Shaping an antibody against a DUF1934 protein

The target, a DUF1934 domain-containing protein from Bacillales: MPDNQPHKYGVSITLASRYDGETSVLSVGGEAVQKGKQLYIRFEEPGQGPQGPEVSVRTTIKILEDELRIIRHGGVESEQSFQSGRRLPGFYRSPYTQFNLSTETSTLGISRQGRSLTAAWEYELYVYDEPSGQFAISLHIQEEP

The starting antibody Fv, with heavy and light chains each numbered sequentially: VH: QVQLVQSGAEVKKPGSSVKVSCKASGGSIRKYQFSWVRQAPGQGLEWMGWIFLLIGQTNYAQKFQGRVIITADESSNTAYMELNSLKSEDTAVYYCAKAYYSRNSKKIKRFSGAFDIWGQGTMVTVSS VL: DIVLTQTPLSLPVSLGDQASISCRSSQSFNNFFVFTSPHWYLQKPGQSPKLLIYKVSKRFSGVPDRFSGSGSGTDFTLKISRVEAEDLGVYFCSQNILFMSYTFGAGTKLELK

Predicted structure:
Amino acid sequence: MPDNQPHKYGVSITLASRYDGETSVLSVGGEAVQKGKQLYIRFEEPGQGPQGPEVSVRTTIKILEDELRIIRHGGVESEQSFQSGRRLPGFYRSPYTQFNLSTETSTLGISRQGRSLTAAWEYELYVYDEPSGQFAISLHIQEEP
Amino acid sequence: QVQLVQSGAEVKKPGSSVKVSCKASGGSIRKYQFSWVRQAPGQGLEWMGWIFLLIGQTNYAQKFQGRVIITADESSNTAYMELNSLKSEDTAVYYCAKAYYSRNSKKIKRFSGAFDIWGQGTMVTVSS
Amino acid sequence: DIVLTQTPLSLPVSLGDQASISCRSSQSFNNFFVFTSPHWYLQKPGQSPKLLIYKVSKRFSGVPDRFSGSGSGTDFTLKISRVEAEDLGVYFCSQNILFMSYTFGAGTKLELK
């Protein structure tokens, strides 16, 4: 279906992930689309899928007042949802199998100023009820001039 | 501490099948992901697949898809690897290995993806 | 699948030398929302592999502090500050993404000159 994007604009995206004492940072360009109360951030992650370094992942972050959802396509198919104090279901899919995932979010903070946004959250990743890793994520979105 | 003891060496003819067992003690086989890894003489390690009874799933390396069957029997606390249509290239030592689950300061176990406990290995020789 | 390239394949040393072994992944270990980590094993002659280092730099229980792991992105290193006779054997790096699959490097044989 064609996108209806009346408030589409370019953004710079800084995404930092802390996992088990290690920090990774991604800085990329992307686009933002405001649709009613929801903000959609779209960008590509280079070569991060299970199918090898040449297959990119297209990522959409849906942001609502107290909720954040990450949707990935391409090298991986996945969905993860975050809401403070809740364990929400998701999935991770490859060509050969699909895992049931869930994310138990301890904190989620979202702050918007105009077209700039900062989000920070902490969660535990579960794969079929087995805790599999703890993450702390920070996201900074800034409109490109 | 989990310990893994494997069945004894086997000599097989090409075209036949082999089923290697891996009996766990000191912990339930249901709680952990278990992998099979082989090593041809003088060669490196080659992951074949895993079983994880808690989630009822298996996964196989693409090279072995259609030839390998990994199963487990919770009542005997034993995992099995069956490799069909054997060829001389399948001559190797076959290991079972347990995924390592570390514990944080709150004693909550975490999947790490490393293999902390290995069986002693089972030599399978395929010769005509 | 992820490909792990180890260098060198053979590393002759004298006892007491510092040794360094490289593992390069075909895929970055950028763990946004999904974790991956390289691990290191030692296989002594006639023995099963034994875990040395997990998650890049964490020493497994009982592993001497002369072993250290480091790296980021696609490039990872195992170092032995002073090689001892019991350190001789073949070193393997490995990697996994969640529960999906596992791969091993081809191995590096640490041996006396």
């Amino acid at each position: 279906m064609p996108d209806n994007q009346p408030h589409k604009y370019g953004v710079s995206i800084t995404l930092a992930s802390r996992y088990d004492g290690e920090t990774s940072v991604l800085s990329v360009g992307g686009e933002a689309v405001q649709k009613g109360k929801q903000l959609y951030i779209r960008f590509e992650e280079p070569g991060q899928g299970p199918q090898g370094p040449e297959v990119s992942v297209r990522t959409t972050i849906k942001i609502l007042e107290d909720e954040l959802r990450i949707i990935r396509h391409g090298g991986v198919e996945s969905e993860q949802s975050f809401q403070s104090g809740r364990r929400l279901p998701g999935f991770y899919r490859s060509p050969y199998t699909q895992f049931n995932l869930s994310t138990e979010t301890s904190t989620l903070g979202i702050s918007r100023q105009g077209r700039s946004l900062t989000a920070a959250w902490e969660y535990e990743l579960y794969v079929y009820d087995e805790p599999s890793g703890q993450f702390a994520i920070s996201l900074h979105i800034q409109e490109e001039p | 501490q989990v310990q893994l003891v494997q069945s004894g060496a086997e000599v097989k003819k090409p075209g036949s099948s082999v089923k290697v067992s891996c009996k766990a003690s000191g912990g339930s086989i249901r709680k952990y992901q278990f992998s099979w890894v082989r090593q041809a003489p003088g060669q490196g390690l080659e992951w074949m697949g895993w079983i994880f009874l808690l989630i009822g799933q298996t996964n196989y390396a693409q090279k072995f898809q259609g030839r390998v069957i990994i199963t487990a029997d919770e009542s005997s606390n034993t995992a099995y690897m069956e490799l069909n249509s054997l060829k001389s290239e399948d001559t190797a030592v076959y290991y079972c290995a347990k995924a390592y689950y570390s514990r944080n300061s709150k004693k909550i176990k975490r999947f790490s993806g490393a293999f902390d406990i290995w069986g002693q290995g089972t030599m399978v020789t395929v010769s005509s | 699948d992820i490909v792990l390239t180890q260098t060198p394949l053979s590393l002759p040393v004298s006892l007491g030398d510092q040794a360094s072994i490289s593992c390069r992944s075909s895929q970055s270990f950028n763990n946004f929302f999904v974790f991956t980590s390289p691990h290191w094993y030692l296989q002594k002659p006639g023995q099963s592999p034994k875990l040395l280092i997990y998650k890049v730099s964490k020493r497994f229980s009982g592993v001497p502090d002369r072993f250290s792991g480091s790296g980021s992105g696609t490039d990872f290193t195992l170092k032995i500050s002073r090689v001892e006779a019991e350190d001789l054997g073949v070193y393997f790096c490995s990697q996994n993404i969640l529960f999906m699959s596992y791969t091993f490097g081809a191995g590096t044989k640490l041996e006396l000159k």

The site lies mostly on target strands. Light-chain loops cover nonpolar residues such as L15, I70, Y92 and L125, while basic antibody side chains meet target D20, E124 and E130. Nothing here is measured in a lab: the structures are computed, and each outcome reflects a model's assessment of the interface.

What does light-chain F35P do? This CDR-L1 phenylalanine rests against target Y19 and F135. The variant comes out ahead in the prediction and becomes the running best. Proline keeps the same partners, so the contacts alone do not explain the gain, though its backbone-restricting ring may steady the loop.

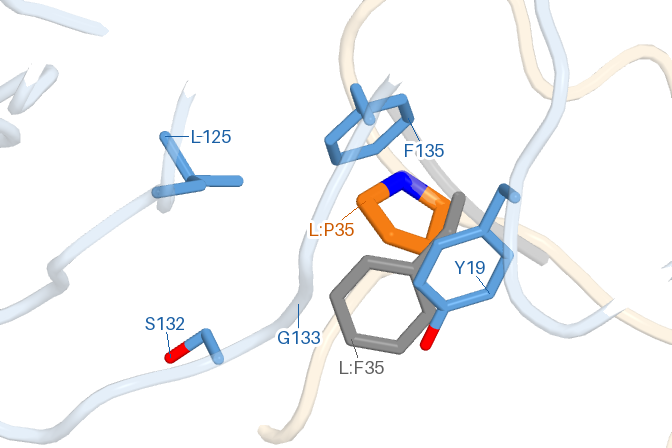
Light-chain F35P near target Y19 and F135, with the old side chain gray, the new one orange and target residues blue. Only one of the repeated predictions is pictured each time, with dashes for its possible hydrogen bonds; some don't hold up in repeat predictions, and the text doesn't count them.

How does light-chain K58F fare? In the running best, this CDR-L2 lysine only grazes target D20. The prediction puts the variant behind, so lysine stays. Phenylalanine lies against target E22, and light-chain F33 loses touch with target R72. An uncharged ring probably suits this acidic edge less well than a positive charge.

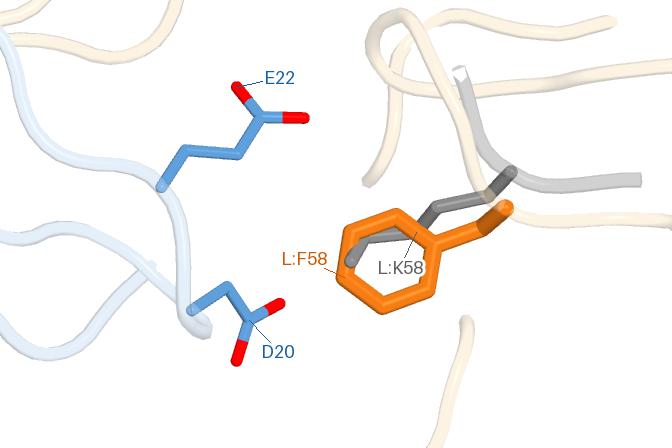
Light-chain K58F with target D20 and E22.

What about adding a hydroxyl through light-chain F99Y? The CDR-L3 phenylalanine contacts target V127 and E130. The result is about level, and the substitution is set aside. Tyrosine sits against target V127 and Y128, suggesting that either ring serves and the hydroxyl adds little.

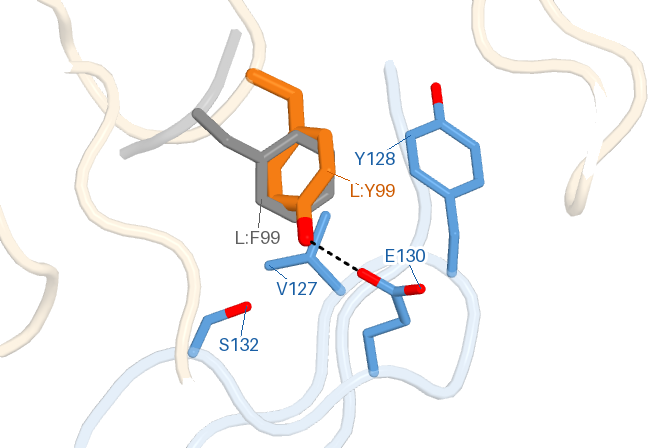
Light-chain F99Y beside target V127, Y128 and E130.

How does heavy-chain F52R compare? Here a CDR-H2 ring leans on target E130. The prediction is essentially unchanged, and phenylalanine remains. Arginine does form a salt bridge with E130, but that may merely make up for the lost ring packing.

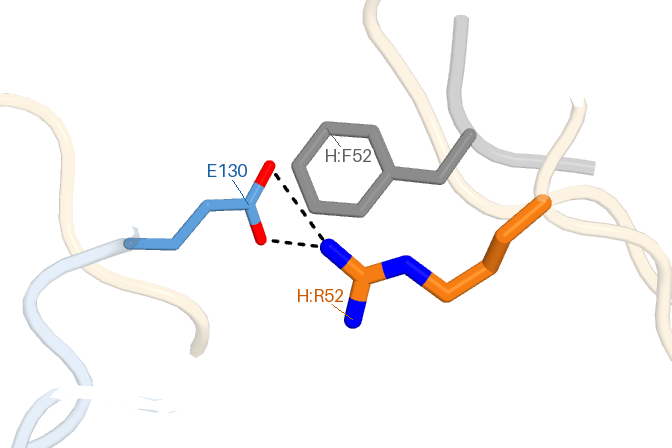
Heavy-chain F52R with target E130.

What happens with heavy-chain L54K, in the same loop? The leucine scarcely reaches target E130. This variant comes out ahead and is carried forward. Lysine forms a salt bridge with E130, and light-chain I97 and M100 pick up contacts with target F99 and V127. Unlike position 52, this one has little packing to give up, which may be why the charge pays here.

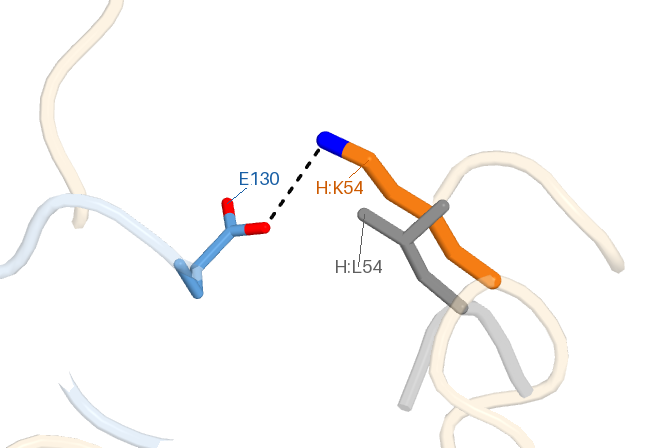
Heavy-chain L54K with target E130.

Does heavy-chain F111L matter? This CDR-H3 phenylalanine has no consistent contact with the target. The variant moves ahead in the prediction and is the new running best. Leucine makes no steady contact either, but heavy-chain Y101 now hydrogen-bonds to target E130, and heavy-chain R110 settles against target P131 and S132. The effect is presumably indirect, through the shape of the loop.

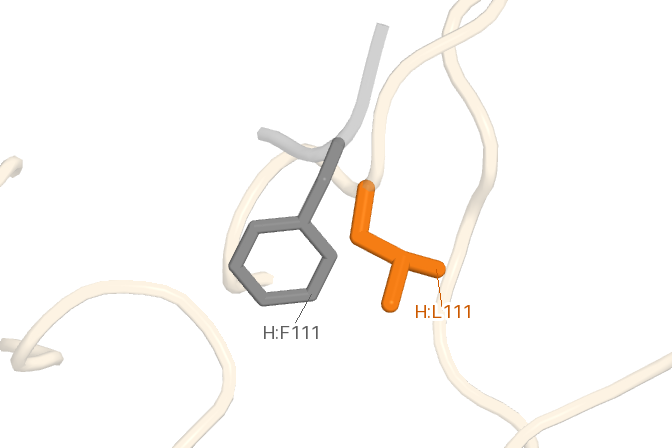
Heavy-chain F111L, with no target residue near enough to draw.

What comes of light-chain I97D? The CDR-L3 isoleucine lies against target T97. The variant falls behind and is dropped. Aspartate hydrogen-bonds to target Y92, but the bond between heavy-chain Y101 and target E130 disappears. Shielding a charge from water among aromatic residues likely costs more than the new bond returns.

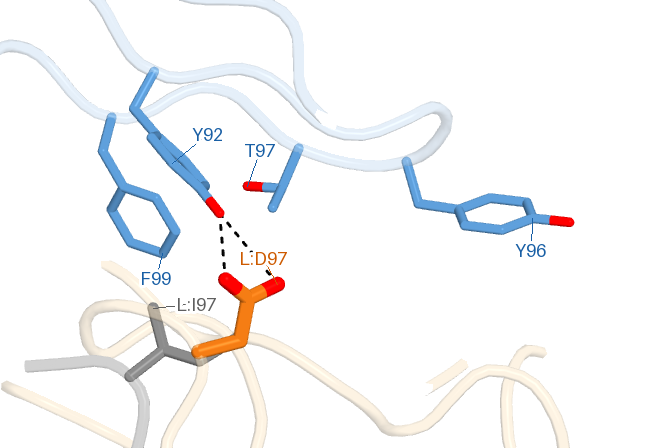
Light-chain I97D among target Y92, Y96, T97 and F99.

How does the larger ring of light-chain F33W do? The CDR-L1 phenylalanine touches target L15, I70 and R72. The prediction places tryptophan ahead, and it joins the running best. It retains those partners and also reaches target W121 and I137, apparently filling a largely nonpolar hollow more completely.

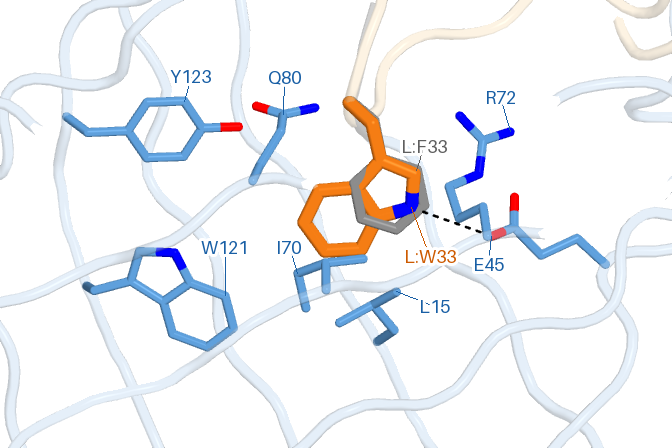
Light-chain F33W among target L15, I70, R72 and W121.

What is the effect of light-chain S101M? This CDR-L3 serine just brushes target T97. The variant draws roughly even, so serine is retained. Methionine lies against target Y96 and T97, yet the added contact brings no clear benefit, perhaps because fixing a flexible side chain in place has its own cost.

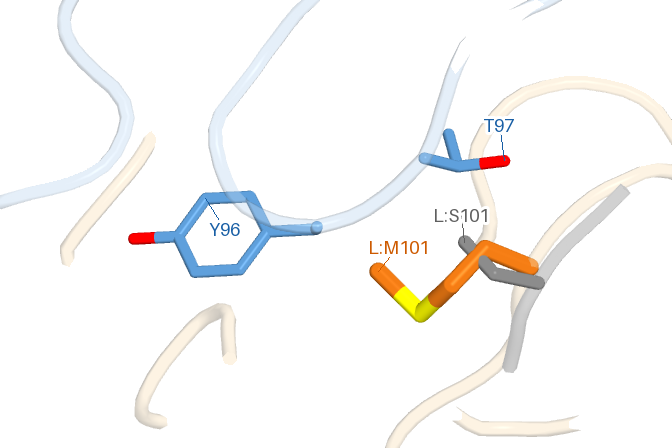
Light-chain S101M with target Y96 and T97.

What if light-chain F99G removes a side chain altogether? The ring at this point spans target V127, Y128 and E130. The variant comes out behind and is not kept. Glycine has no lasting contact, and heavy-chain Y101 loses its hydrogen bond to target E130. Since tyrosine was tolerated, the position seems to need the bulk of a ring, although glycine may also loosen the loop.

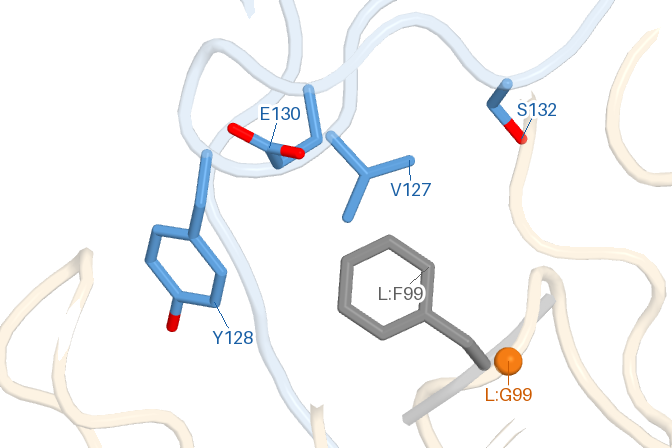
Light-chain F99G beside target V127, Y128 and E130.

How does light-chain I97D behave now that light-chain W33 is present? The isoleucine currently contacts target Y92, T97 and F99. The prediction leaves this variant far behind, and isoleucine stays. Aspartate again hydrogen-bonds to Y92 but gives up T97 and F99, while light-chain L98 parts from target L125. With more nonpolar packing to lose, the same substitution plausibly does more harm.

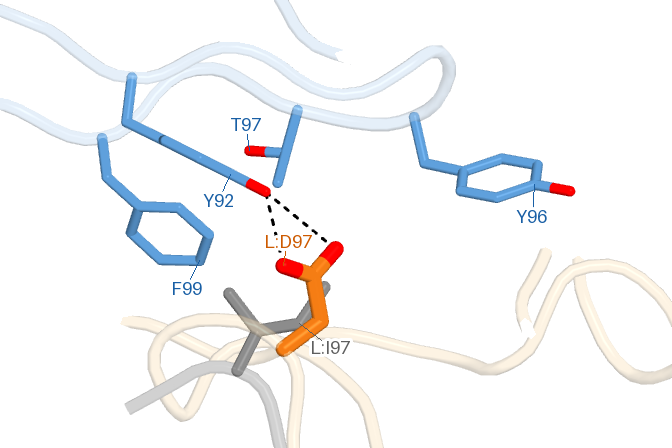
Light-chain I97D, in the W33 background, near target Y92, T97 and F99.

Where does light-chain Y102W lead? This CDR-L3 tyrosine makes no steady contact with the target. The variant lands far behind and is discarded. Tryptophan does not engage the target either, but the antibody shifts position: heavy-chain W50 meets target F99 and Y128, while light-chain I97 leaves target Y92. The larger ring may disturb the packing that supports the binding loops.

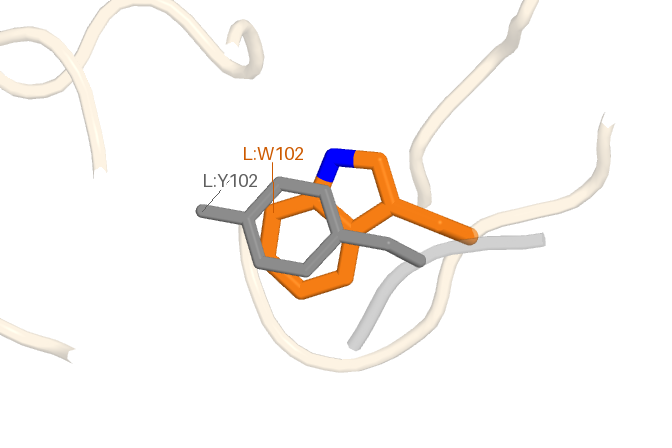
Light-chain Y102W, with no target residue within drawing range.

What does heavy-chain I55V + light-chain N31D bring? The CDR-H2 isoleucine rests on target Y128. The CDR-L1 asparagine touches target Y19 and hydrogen-bonds to S24 and, through a backbone bond, S17. The pair comes out ahead in the prediction, and both substitutions are kept. Valine still contacts Y128, while aspartate forms a salt bridge with target R72, despite lying near the like charge of target E45. That bridge could account for the gain, but neither substitution is tested alone.

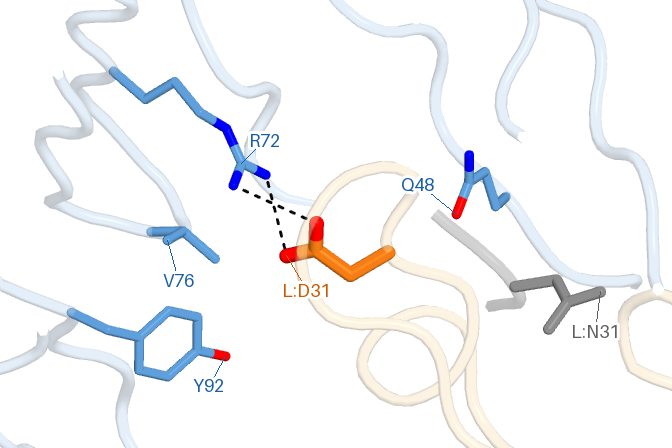
Light-chain N31D near target R72 and Y92, with the old binder laid onto the new pose.

How does light-chain D31F + L98I turn out? The aspartate pairs with target R72 near E45, and the CDR-L3 leucine contacts target F99 and L125. This variant comes out far behind, and neither substitution is adopted. The pose changes, with phenylalanine against target Y92, F99 and L125 and isoleucine against S132. The R72 bridge is gone, as is the hold of heavy-chain Y101 on target E130. The ring may be competing for the leucine's former place, but the loss cannot be assigned to either substitution.

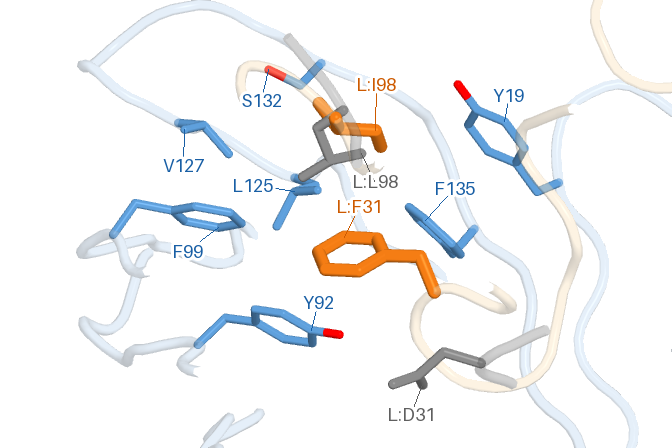
Light-chain D31F + L98I near target Y92, F99, L125 and S132.

Which design is best overall? It carries heavy-chain L54K + I55V + F111L and light-chain N31D + F33W + F35P. It stands far ahead of the start in the prediction, with a confidently modelled interface.

Its sequence: VH: QVQLVQSGAEVKKPGSSVKVSCKASGGSIRKYQFSWVRQAPGQGLEWMGWIFLKVGQTNYAQKFQGRVIITADESSNTAYMELNSLKSEDTAVYYCAKAYYSRNSKKIKRLSGAFDIWGQGTMVTVSS VL: DIVLTQTPLSLPVSLGDQASISCRSSQSFNDFWVPTSPHWYLQKPGQSPKLLIYKVSKRFSGVPDRFSGSGSGTDFTLKISRVEAEDLGVYFCSQNILFMSYTFGAGTKLELK

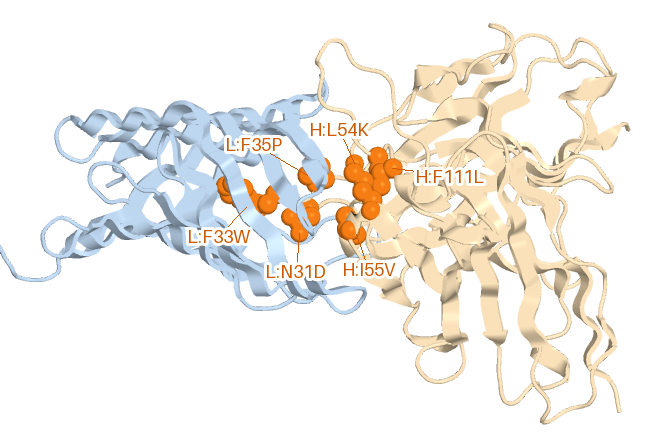
The whole final complex, with the target pale blue, the antibody pale orange and side chains that differ from the start as orange spheres.

What does this target want from a binder? The predictions favor nonpolar packing bordered by matched charges. On the light chain, that means tryptophan at 33 against target L15, I70 and W121, proline at 35 by Y19 and F135, a nonpolar side chain at 97 by Y92 and T97, and an aromatic ring at 99 over V127 and Y128. Light-chain F32 and L98 also pack in the best design, though neither is varied alone.

Among the charges, the predictions favor lysine at heavy-chain 54 for target E130 and at light-chain 58 near D20. Heavy-chain R110 pairs with target E124, and light-chain D31 with R72, the latter supported only as part of a paired substitution. Away from direct contact, leucine is preferred to phenylalanine at heavy-chain 111.

The predictions argue against aspartate at light-chain 97, glycine at 99, phenylalanine at 58, tryptophan at 102 and the combination D31F + L98I. A new contact seems most useful when it leaves the existing packing and pose intact.